Client: How does a binder hold on to the exposed edge of a beta sheet, where backbone groups need hydrogen-bond partners and greasy side chains lie among polar ones? My target is thioredoxin, and my binder is a nanobody.

The target sequence: MSVTELTDATFDEQISGTEGVTVVDFWAPWCGPCRMVAPVIEELAAEYAGQVHFAKVNVDENQQVAGAFGIRSIPTIGFFKDGEPIGSVVGAYPKEALQQVIEQVRTGEADAA

The starting nanobody: QVQLVESGGGLVQAGGSLTLSCVASGRTSSINSYGWFRQAPGKEREFVAAILRVGDMTNYADSVKGRFTISRDDAKNTVYLQMNSLKPEETAVYYCAANRLLWLNDNAERYEYWGQGTQVTVSS

Modelled complex:
């Protein structure tokens, strides 16, 4: 599976055990724009297979994860590096915009202070 | 060390326009995201707009969409907030904020650096 579903029970272990970049799609079934983002995430997951990890969290069913990460609006795309959260973008963006952010995360320009 | 200094505030009539500027100085190459927040007397600080250096990614509060535009000029280390069709309830101190990570969201806790603010007063 190219995009891993994470839950309140699995999120911390999966994220903390993953080296490199992980992109997480925070979504809910009632969210219209989330349905537009999902196929973009699937496409990116296929293109970045072996290089970037992709996951998704249904925030309706996983409120502890949503609360811990401070999710206030959806869709939100979260960016993690070596298990640490380093950013998030709120809203539905085209594939090319998300790809630019992913490349910036991969090249390490963000300072892990 | 990053310092942010806002300017461009003032008194404007309802329906008018105003442009705020935020000049960044210091280690500005480490900044990846800028935001504008505002705080009216007796209210909590609220999100207005944010912009990432990478891509054409911007985020706006619902209350300002279509009327406000955030932009940046990397050569001048300056971020702008163009405010059109201003309303009296938008009277507030407007703050520029920045972070070194990739936070493009409305959570003020994610922003590391803050300016002193500039007063915008919208009269009826």
């Amino acid at each position: 599976m190219s995009v891993t579903e994470l839950t309140d029970a699995t999120f911390d272990e999966q994220i903390s055990g993953t080296e490199g970049v992980t992109v997480v799609d925070f979504w809910a079934p009632w969210c219209g724009p989330c349905r537009m983002v999902a196929p973009v995430i699937e496409e990116l997951a296929a293109e970045y297979a072996g290089q970037v990890h992709f996951a998704k969290v249904n925030v309706d069913e996983n409120q502890q994860v949503a609360g811990a990460f401070g999710i206030r609006s959806i869709p939100t795309i979260g960016f993690f590096k070596d298990g640490e959260p380093i950013g998030s973008v709120v809203g539905a963006y085209p594939k090319e915009a998300l790809q630019q952010v992913i490349e910036q995360v991969r090249t390490g320009e963000a300072d892990a202070a | 060390q990053v310092q942010l200094v806002e300017s461009g505030g003032g008194l404007v009539q309802a329906g008018g326009s105003l442009t705020l500027s935020c000049v960044a100085s210091g280690r500005t190459s480490s900044i990846n995201s800028y935001g504008w927040f505002r705080q009216a007397p007796g209210k909590e600080r609220e999100f207005v707009a944010a912009i990432l250096r990478v891509g054409d990614m911007t985020n706006y509060a619902d209350s300002v969409k279509g009327r406000f535009t955030i932009s940046r000029d990397d050569a001048k280390n300056t971020v702008y907030l163009q405010m059109n069709s201003l309303k009296p309830e938008e009277t507030a101190v407007y703050y520029c904020a920045a972070n070194r990570l990739l936070w493009l969201n409305d959570n003020a806790e994610r922003y590391e650096y803050w300016g002193q603010g500039t007063q915008v007063t919208v009269s009826s």

Consultant: This one lays CDR3 along that edge. Its Leu102 and Leu104 pair backbone to backbone with target Ile86, Ser88 and Val90, while CDR2 rests against target Tyr93 and the following helix. Numbering runs sequentially along each chain, with no antibody scheme. Every structure and binding effect here is computed rather than measured.

Client: If we make Leu52Tyr/Arg100Ile, in CDR2 and CDR3, do we lose affinity?

Consultant: Yes, predicted affinity falls sharply. Leu52 only grazes target Val89 and Val101, as Arg100 does target Asp111 and Ala113. The candidate cannot be placed reliably on the target, so contacts offer no explanation, and neither replacement can be blamed alone.

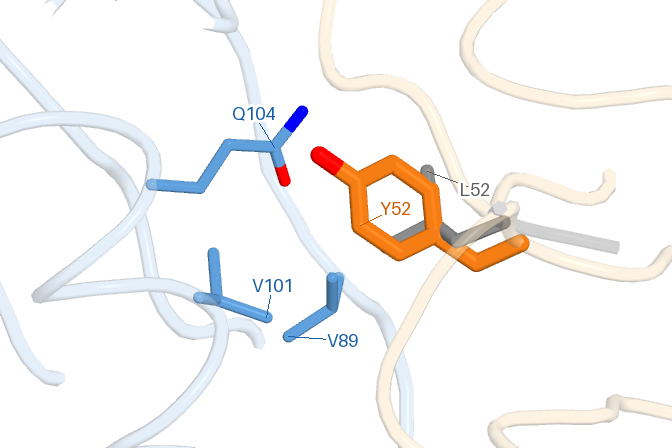
Leu52Tyr near target Val89, Val101 and Gln104, with the old side chain gray, the new one orange and target residues blue. Here and below, any dashes link polar atoms that lie close in one sampled model; a bond that most other predictions lack is treated as absent in the text.

Client: Could you tell me whether Trp103Ile, in CDR3, tends to improve or spoil binding?

Consultant: It is predicted to spoil it. Tryptophan lies across target Phe69 and the strand from Pro85 to Ser88, whereas isoleucine hardly reaches Ser88. A small branched side chain probably cannot replace that broad ring, even with some new packing elsewhere.

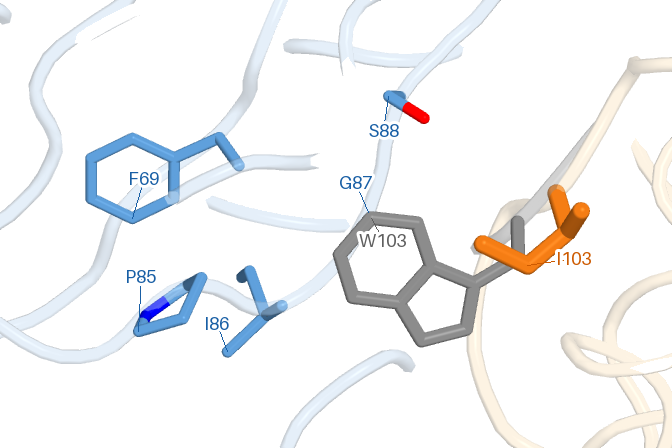
Trp103Ile beside target Phe69, Pro85, Ile86, Gly87 and Ser88.

Client: Is binding gained or reduced with Arg100Asp?

Consultant: Neither; predicted binding is about unchanged. Arginine's faint contacts with target Asp111 and Ala113 vanish, and aspartate finds no lasting partner, though binder Asp106 gains a hydrogen bond to target Ser73. Tolerance of a reversed charge suggests that this side chain contributes little. The starting design remains the current lead.

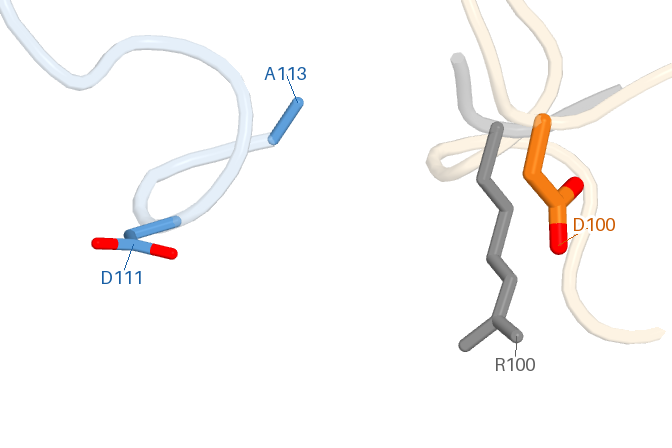
Arg100Asp with target Asp111 and Ala113.

Client: If we make Met57Leu/Leu101Gly, in CDR2 and CDR3, do we lose affinity?

Consultant: No, we gain predicted affinity, and this becomes the current lead. Leu57 keeps methionine's contacts with target Tyr93 and Ala97 but gives up Val89, Leu98 and Val101. Gly101 only brushes target Ile86, where leucine rests against it. Meanwhile, binder Leu104 reaches target Tyr93, and binder Asp106 bonds to target Ser73. Glycine may let CDR3 settle more comfortably, but the two replacements' effects cannot be separated.

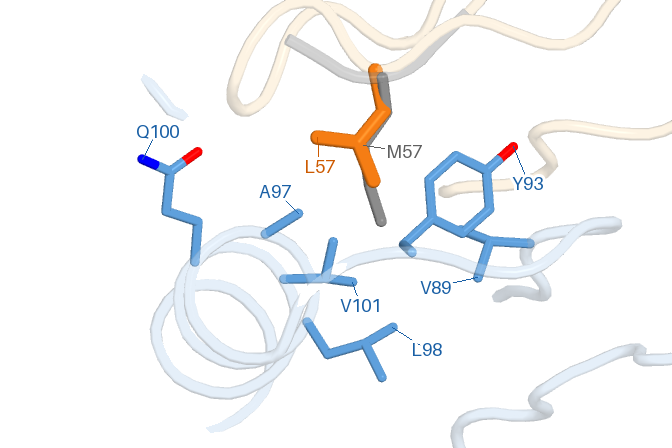
Met57Leu among target Val89, Tyr93, Ala97, Leu98 and Val101.

Client: Does Leu102Gln, in the paired stretch of CDR3, tend to improve or spoil binding?

Consultant: It spoils predicted binding badly. The backbone bonds to target Ile86 and Ser88 survive, while the side chain trades contact with target Gln104 for Val101. The likely cost is taking a polar amide out of water and setting it against a nonpolar surface.

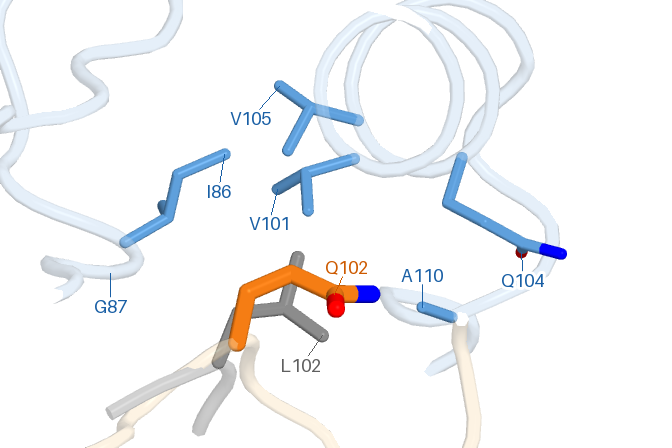
Leu102Gln near target Ile86, Val101, Gln104 and Val105.

Client: Is binding gained or reduced with Leu102Val?

Consultant: Neither, by prediction, so Leu102 stays. Valine keeps the same backbone bonds and nestles against target Phe79, Gly87, Val101 and Val105, which fits a preference for nonpolar side chains here. Other contacts come and go: binder Asn32 gains a hydrogen bond to target Gln104, while the bonds to target Val90 and Ser73 disappear.

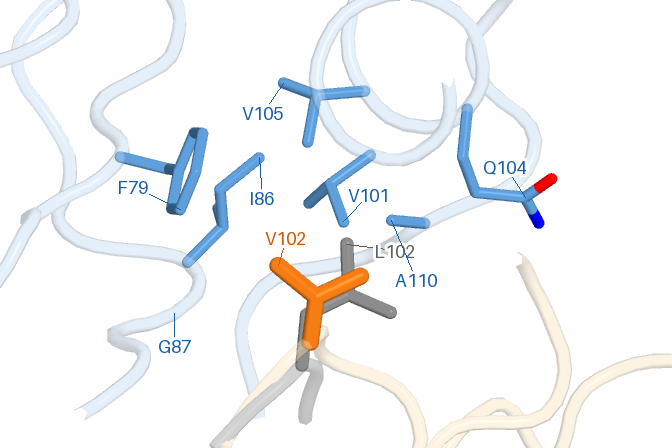
Leu102Val among target Phe79, Gly87, Val101 and Val105.

Client: If we make Val54Gly in CDR2, do we lose affinity?

Consultant: Yes, modelled affinity falls steeply. Valine leans on Gln100 and Val101 of the target helix, and glycine holds nothing there. CDR3 also loses contacts with target Tyr93, Ser73 and Arg72, so this small hydrophobic anchor may steady the whole binding arrangement.

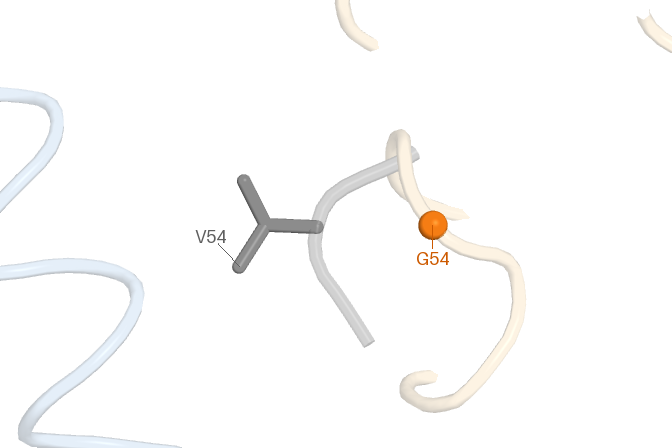
Val54Gly, with the old binder overlaid on the new pose and no target residue near enough to draw.

Client: I would like to know whether Gly101Ile tends to improve or spoil binding.

Consultant: It is expected to spoil it severely. Glycine only skims target Ile86, and with isoleucine no trustworthy bound arrangement emerges. There are no new contacts to interpret, but a side chain that branches so near the backbone may hinder the shape CDR3 needs.

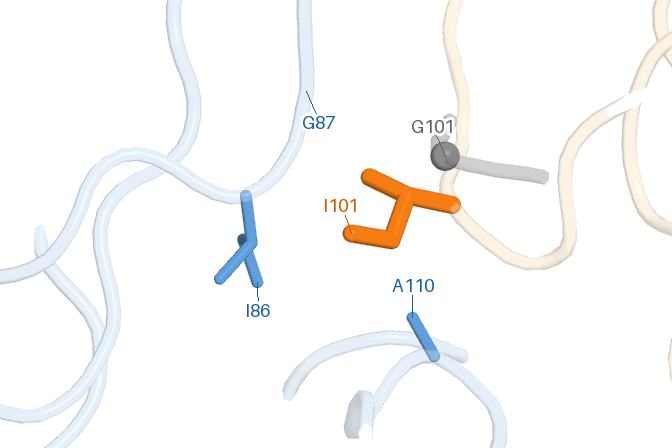
Gly101Ile near target Ile86, Gly87 and Ala110.

Client: Is binding gained or reduced with Arg53Ala in CDR2?

Consultant: Reduced, in the prediction. Neither residue has a persistent target contact, so direct interactions do not explain it. Binder Leu57 gains some packing, but binder Asp106 and Arg110 lose their hydrogen bonds to target Ser73 and Phe69. The arginine may act indirectly, through loop shape or overall charge.

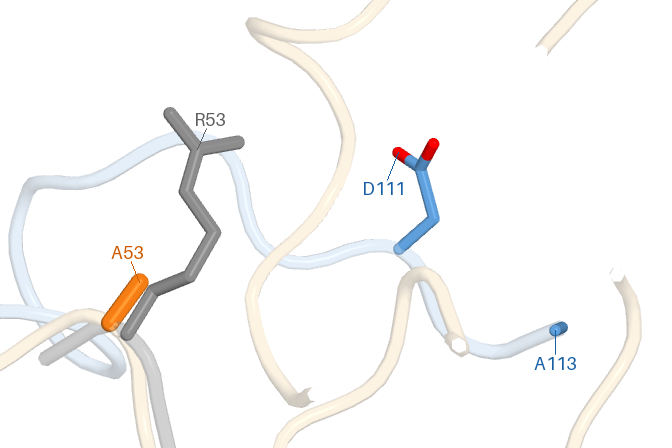
Arg53Ala with target Asp111 and Ala113.

Client: If we make Asn59Arg/Leu104Val, in CDR2 and CDR3, do we lose affinity?

Consultant: Yes, the computed loss is large. Arg59 lies against target Val90 just as asparagine does. Val104 retains target Ser88 and Val89 but loses Tyr93 and the backbone bond to Val90, and other CDR3 contacts go too. The shorter side chain may seat the loop poorly, though the arginine could also be responsible.

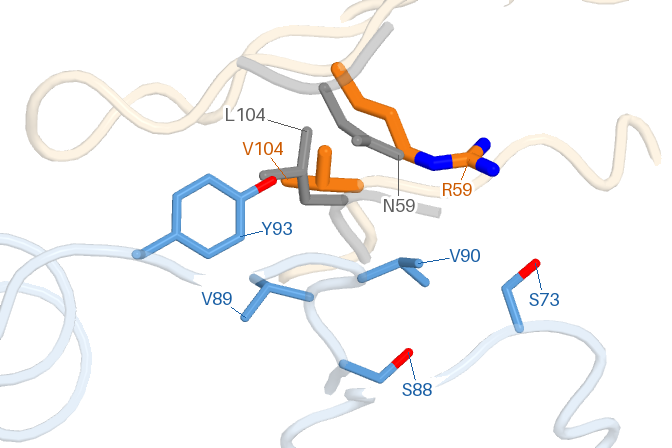
Asn59Arg/Leu104Val with target Ser73, Ser88, Val89, Val90 and Tyr93.

Client: Would Arg100Ser tend to improve or spoil binding?

Consultant: It seems to do neither in the model, and we keep Arg100. In the current lead, arginine just brushes target Ala110, while serine has no regular partner. As with aspartate, there appears to be little to lose.

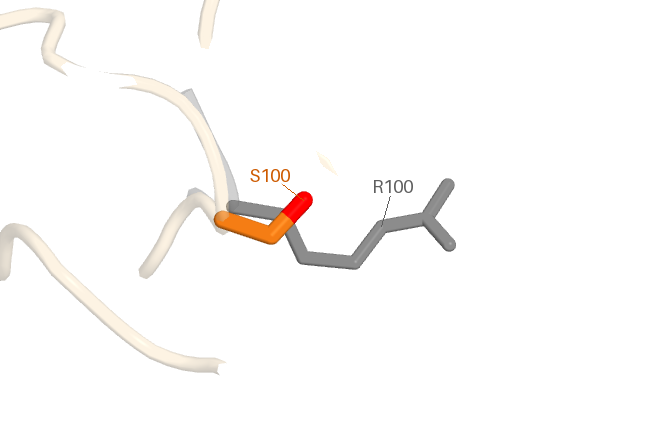
Arg100Ser, with no target residue close enough to draw.

Client: Is binding gained or reduced with Leu104Phe?

Consultant: Greatly reduced, by prediction. Phenylalanine still meets target Val89 and Tyr93 and touches Ser88, but leucine's backbone bonds to target Ser88 and Val90 are gone. Contacts with target Arg72 and Ser73 are lost too. The bulky ring probably levers CDR3 away from the strand edge.

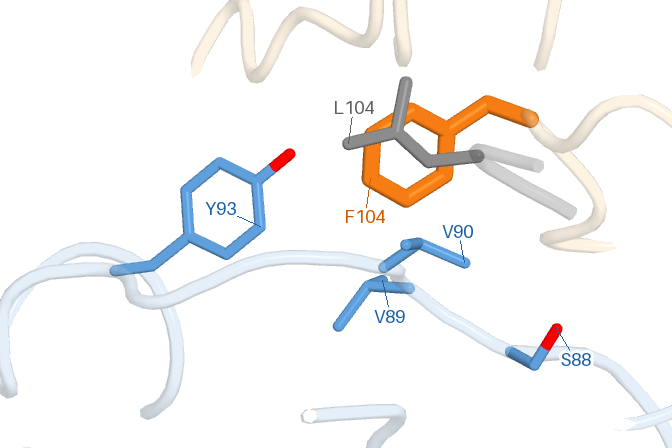
Leu104Phe against target Ser88, Val89, Val90 and Tyr93.

Client: If we make Asn105Asp in CDR3, do we lose affinity?

Consultant: No, predicted affinity rises, and this candidate becomes the current lead. Aspartate preserves the hydrogen bond to target Ser88 and adds contact with Val90, while binder Leu102 reaches target Val105. A carboxylate may accept the serine's hydrogen bond more strongly than the similarly shaped amide does.

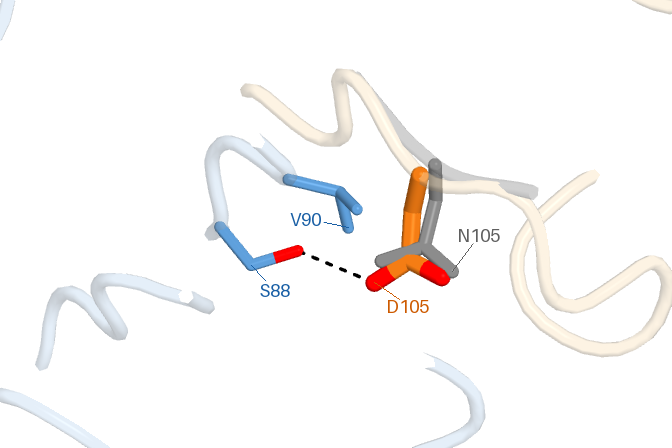
Asn105Asp beside target Ser88 and Val90.

Client: Can you say whether Leu57Pro tends to improve or spoil binding?

Consultant: It spoils modelled binding markedly. Proline keeps leucine's contact with target Tyr93 but loses Ala97, and packing against target Val90 and Val105 disappears elsewhere. Its ring restricts the backbone and may distort CDR2 next to binder Thr58, whose backbone bonds to target Tyr93.

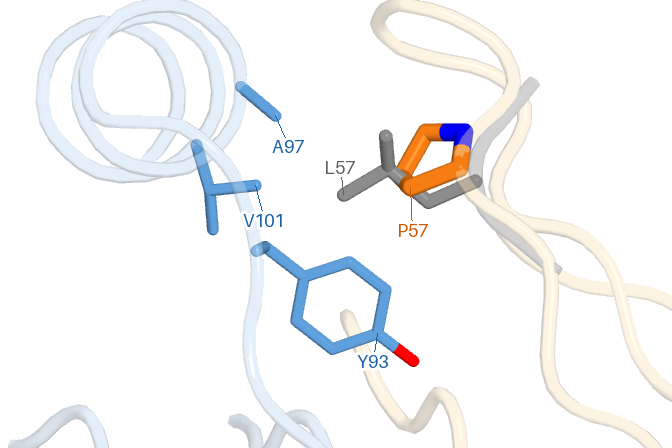
Leu57Pro near target Tyr93, Ala97 and Val101.

Client: Is binding gained or reduced with Ser29Gln/Asn107Gly, in CDR1 and CDR3?

Consultant: Predicted binding is much reduced. Binder position 29 has no stable contact either way. Asn107 bonds to the backbone of target Gly70 and lies along Arg72, whereas glycine merely grazes Arg72. A new salt bridge from binder Asp106 to that arginine does not rescue the candidate. Losing the asparagine is the plausible cause, but it is not tested alone.

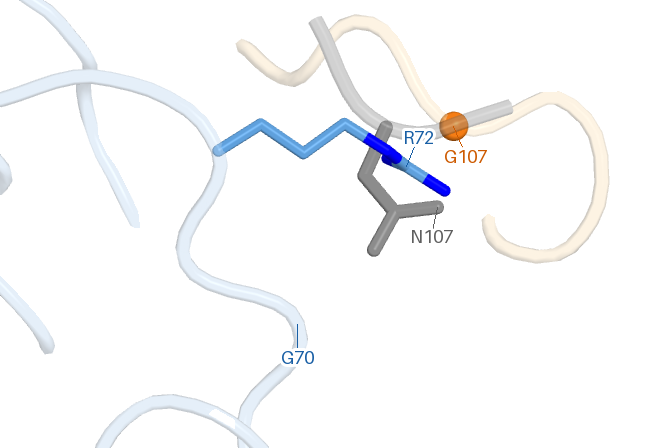
Asn107Gly beside target Gly70 and Arg72.

Client: If we make Gly55Tyr in CDR2, do we lose affinity?

Consultant: No, predicted affinity is roughly kept, but the replacement is not carried forward. Glycine scarcely meets target Gln100, while tyrosine rests on both Ala97 and Gln100. Covering more of this helix face apparently brings little net benefit.

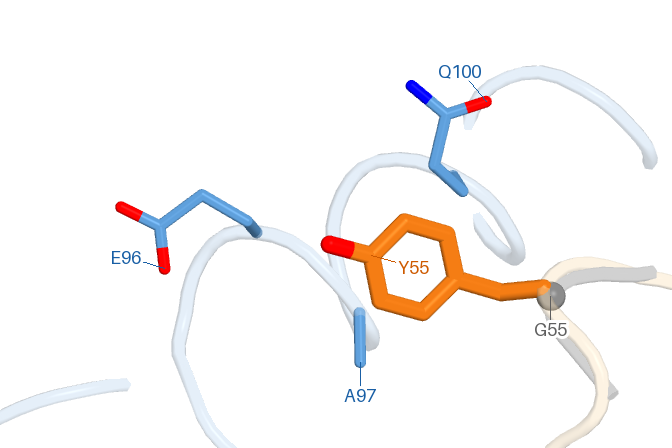
Gly55Tyr near target Glu96, Ala97 and Gln100.

Client: Does Asn59Gly tend to improve or spoil binding?

Consultant: It is predicted to improve it, making this the current lead. Asparagine rests on target Val90, while glycine only skims Tyr93. Binder Leu102, Leu104 and Asp105 also lose packing against target Val105, Tyr93 and Val90, respectively. The contacts do not explain the gain, although glycine might relieve strain in CDR2.

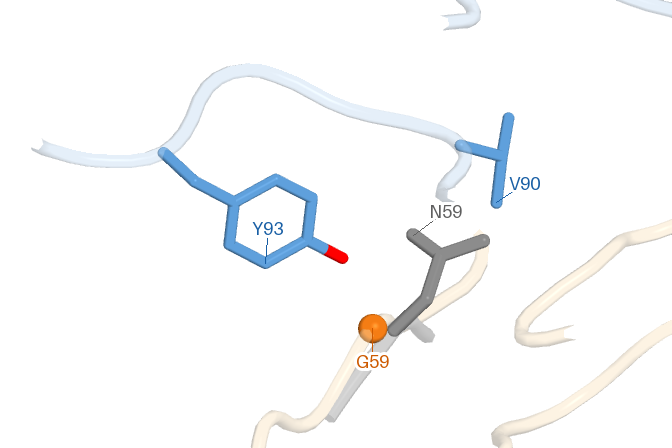
Asn59Gly with target Val90 and Tyr93.

Client: Which design is best overall?

Consultant: The one carrying Met57Leu/Asn59Gly/Leu101Gly/Asn105Asp. Its predicted binding is far better than the starting design's, and its interface is modelled with confidence.

Its sequence: QVQLVESGGGLVQAGGSLTLSCVASGRTSSINSYGWFRQAPGKEREFVAAILRVGDLTGYADSVKGRFTISRDDAKNTVYLQMNSLKPEETAVYYCAANRGLWLDDNAERYEYWGQGTQVTVSS

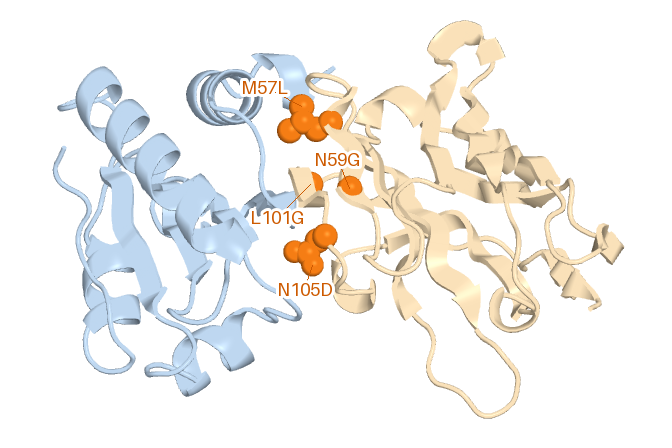
The final complex, with the target pale blue, the binder pale orange and side chains that differ from the start as orange spheres.

Client: So what does this target want from a binder?

Consultant: The predictions favor a CDR3 whose backbone pairs with target Ile86, Ser88 and Val90. Along that stretch of the binder, they prefer leucine or valine at 102, a broad tryptophan ring at 103, leucine at 104 and aspartate at 105 to bond with target Ser88. Polar Asp106, Asn107 and Arg110 of the binder extend the interface over the target region from Phe69 to Ser73. In CDR2, the favored design sets modest hydrophobic side chains, Val54 and Leu57, against the target helix and Tyr93.

It also has glycine at binder positions 59 and 101, though only the benefit at 59 is isolated, and it keeps Arg53 despite that residue's lack of steady contact. Binder position 55 tolerates tyrosine, and 100 accepts aspartate or serine. The predictions argue against a polar amide at 102, an aromatic ring at 104, isoleucine at 101, proline at 57, and shrinking 54, 103 or probably 107. Overall, they favor side chains that fit around the backbone pairing over those that simply touch more of the target.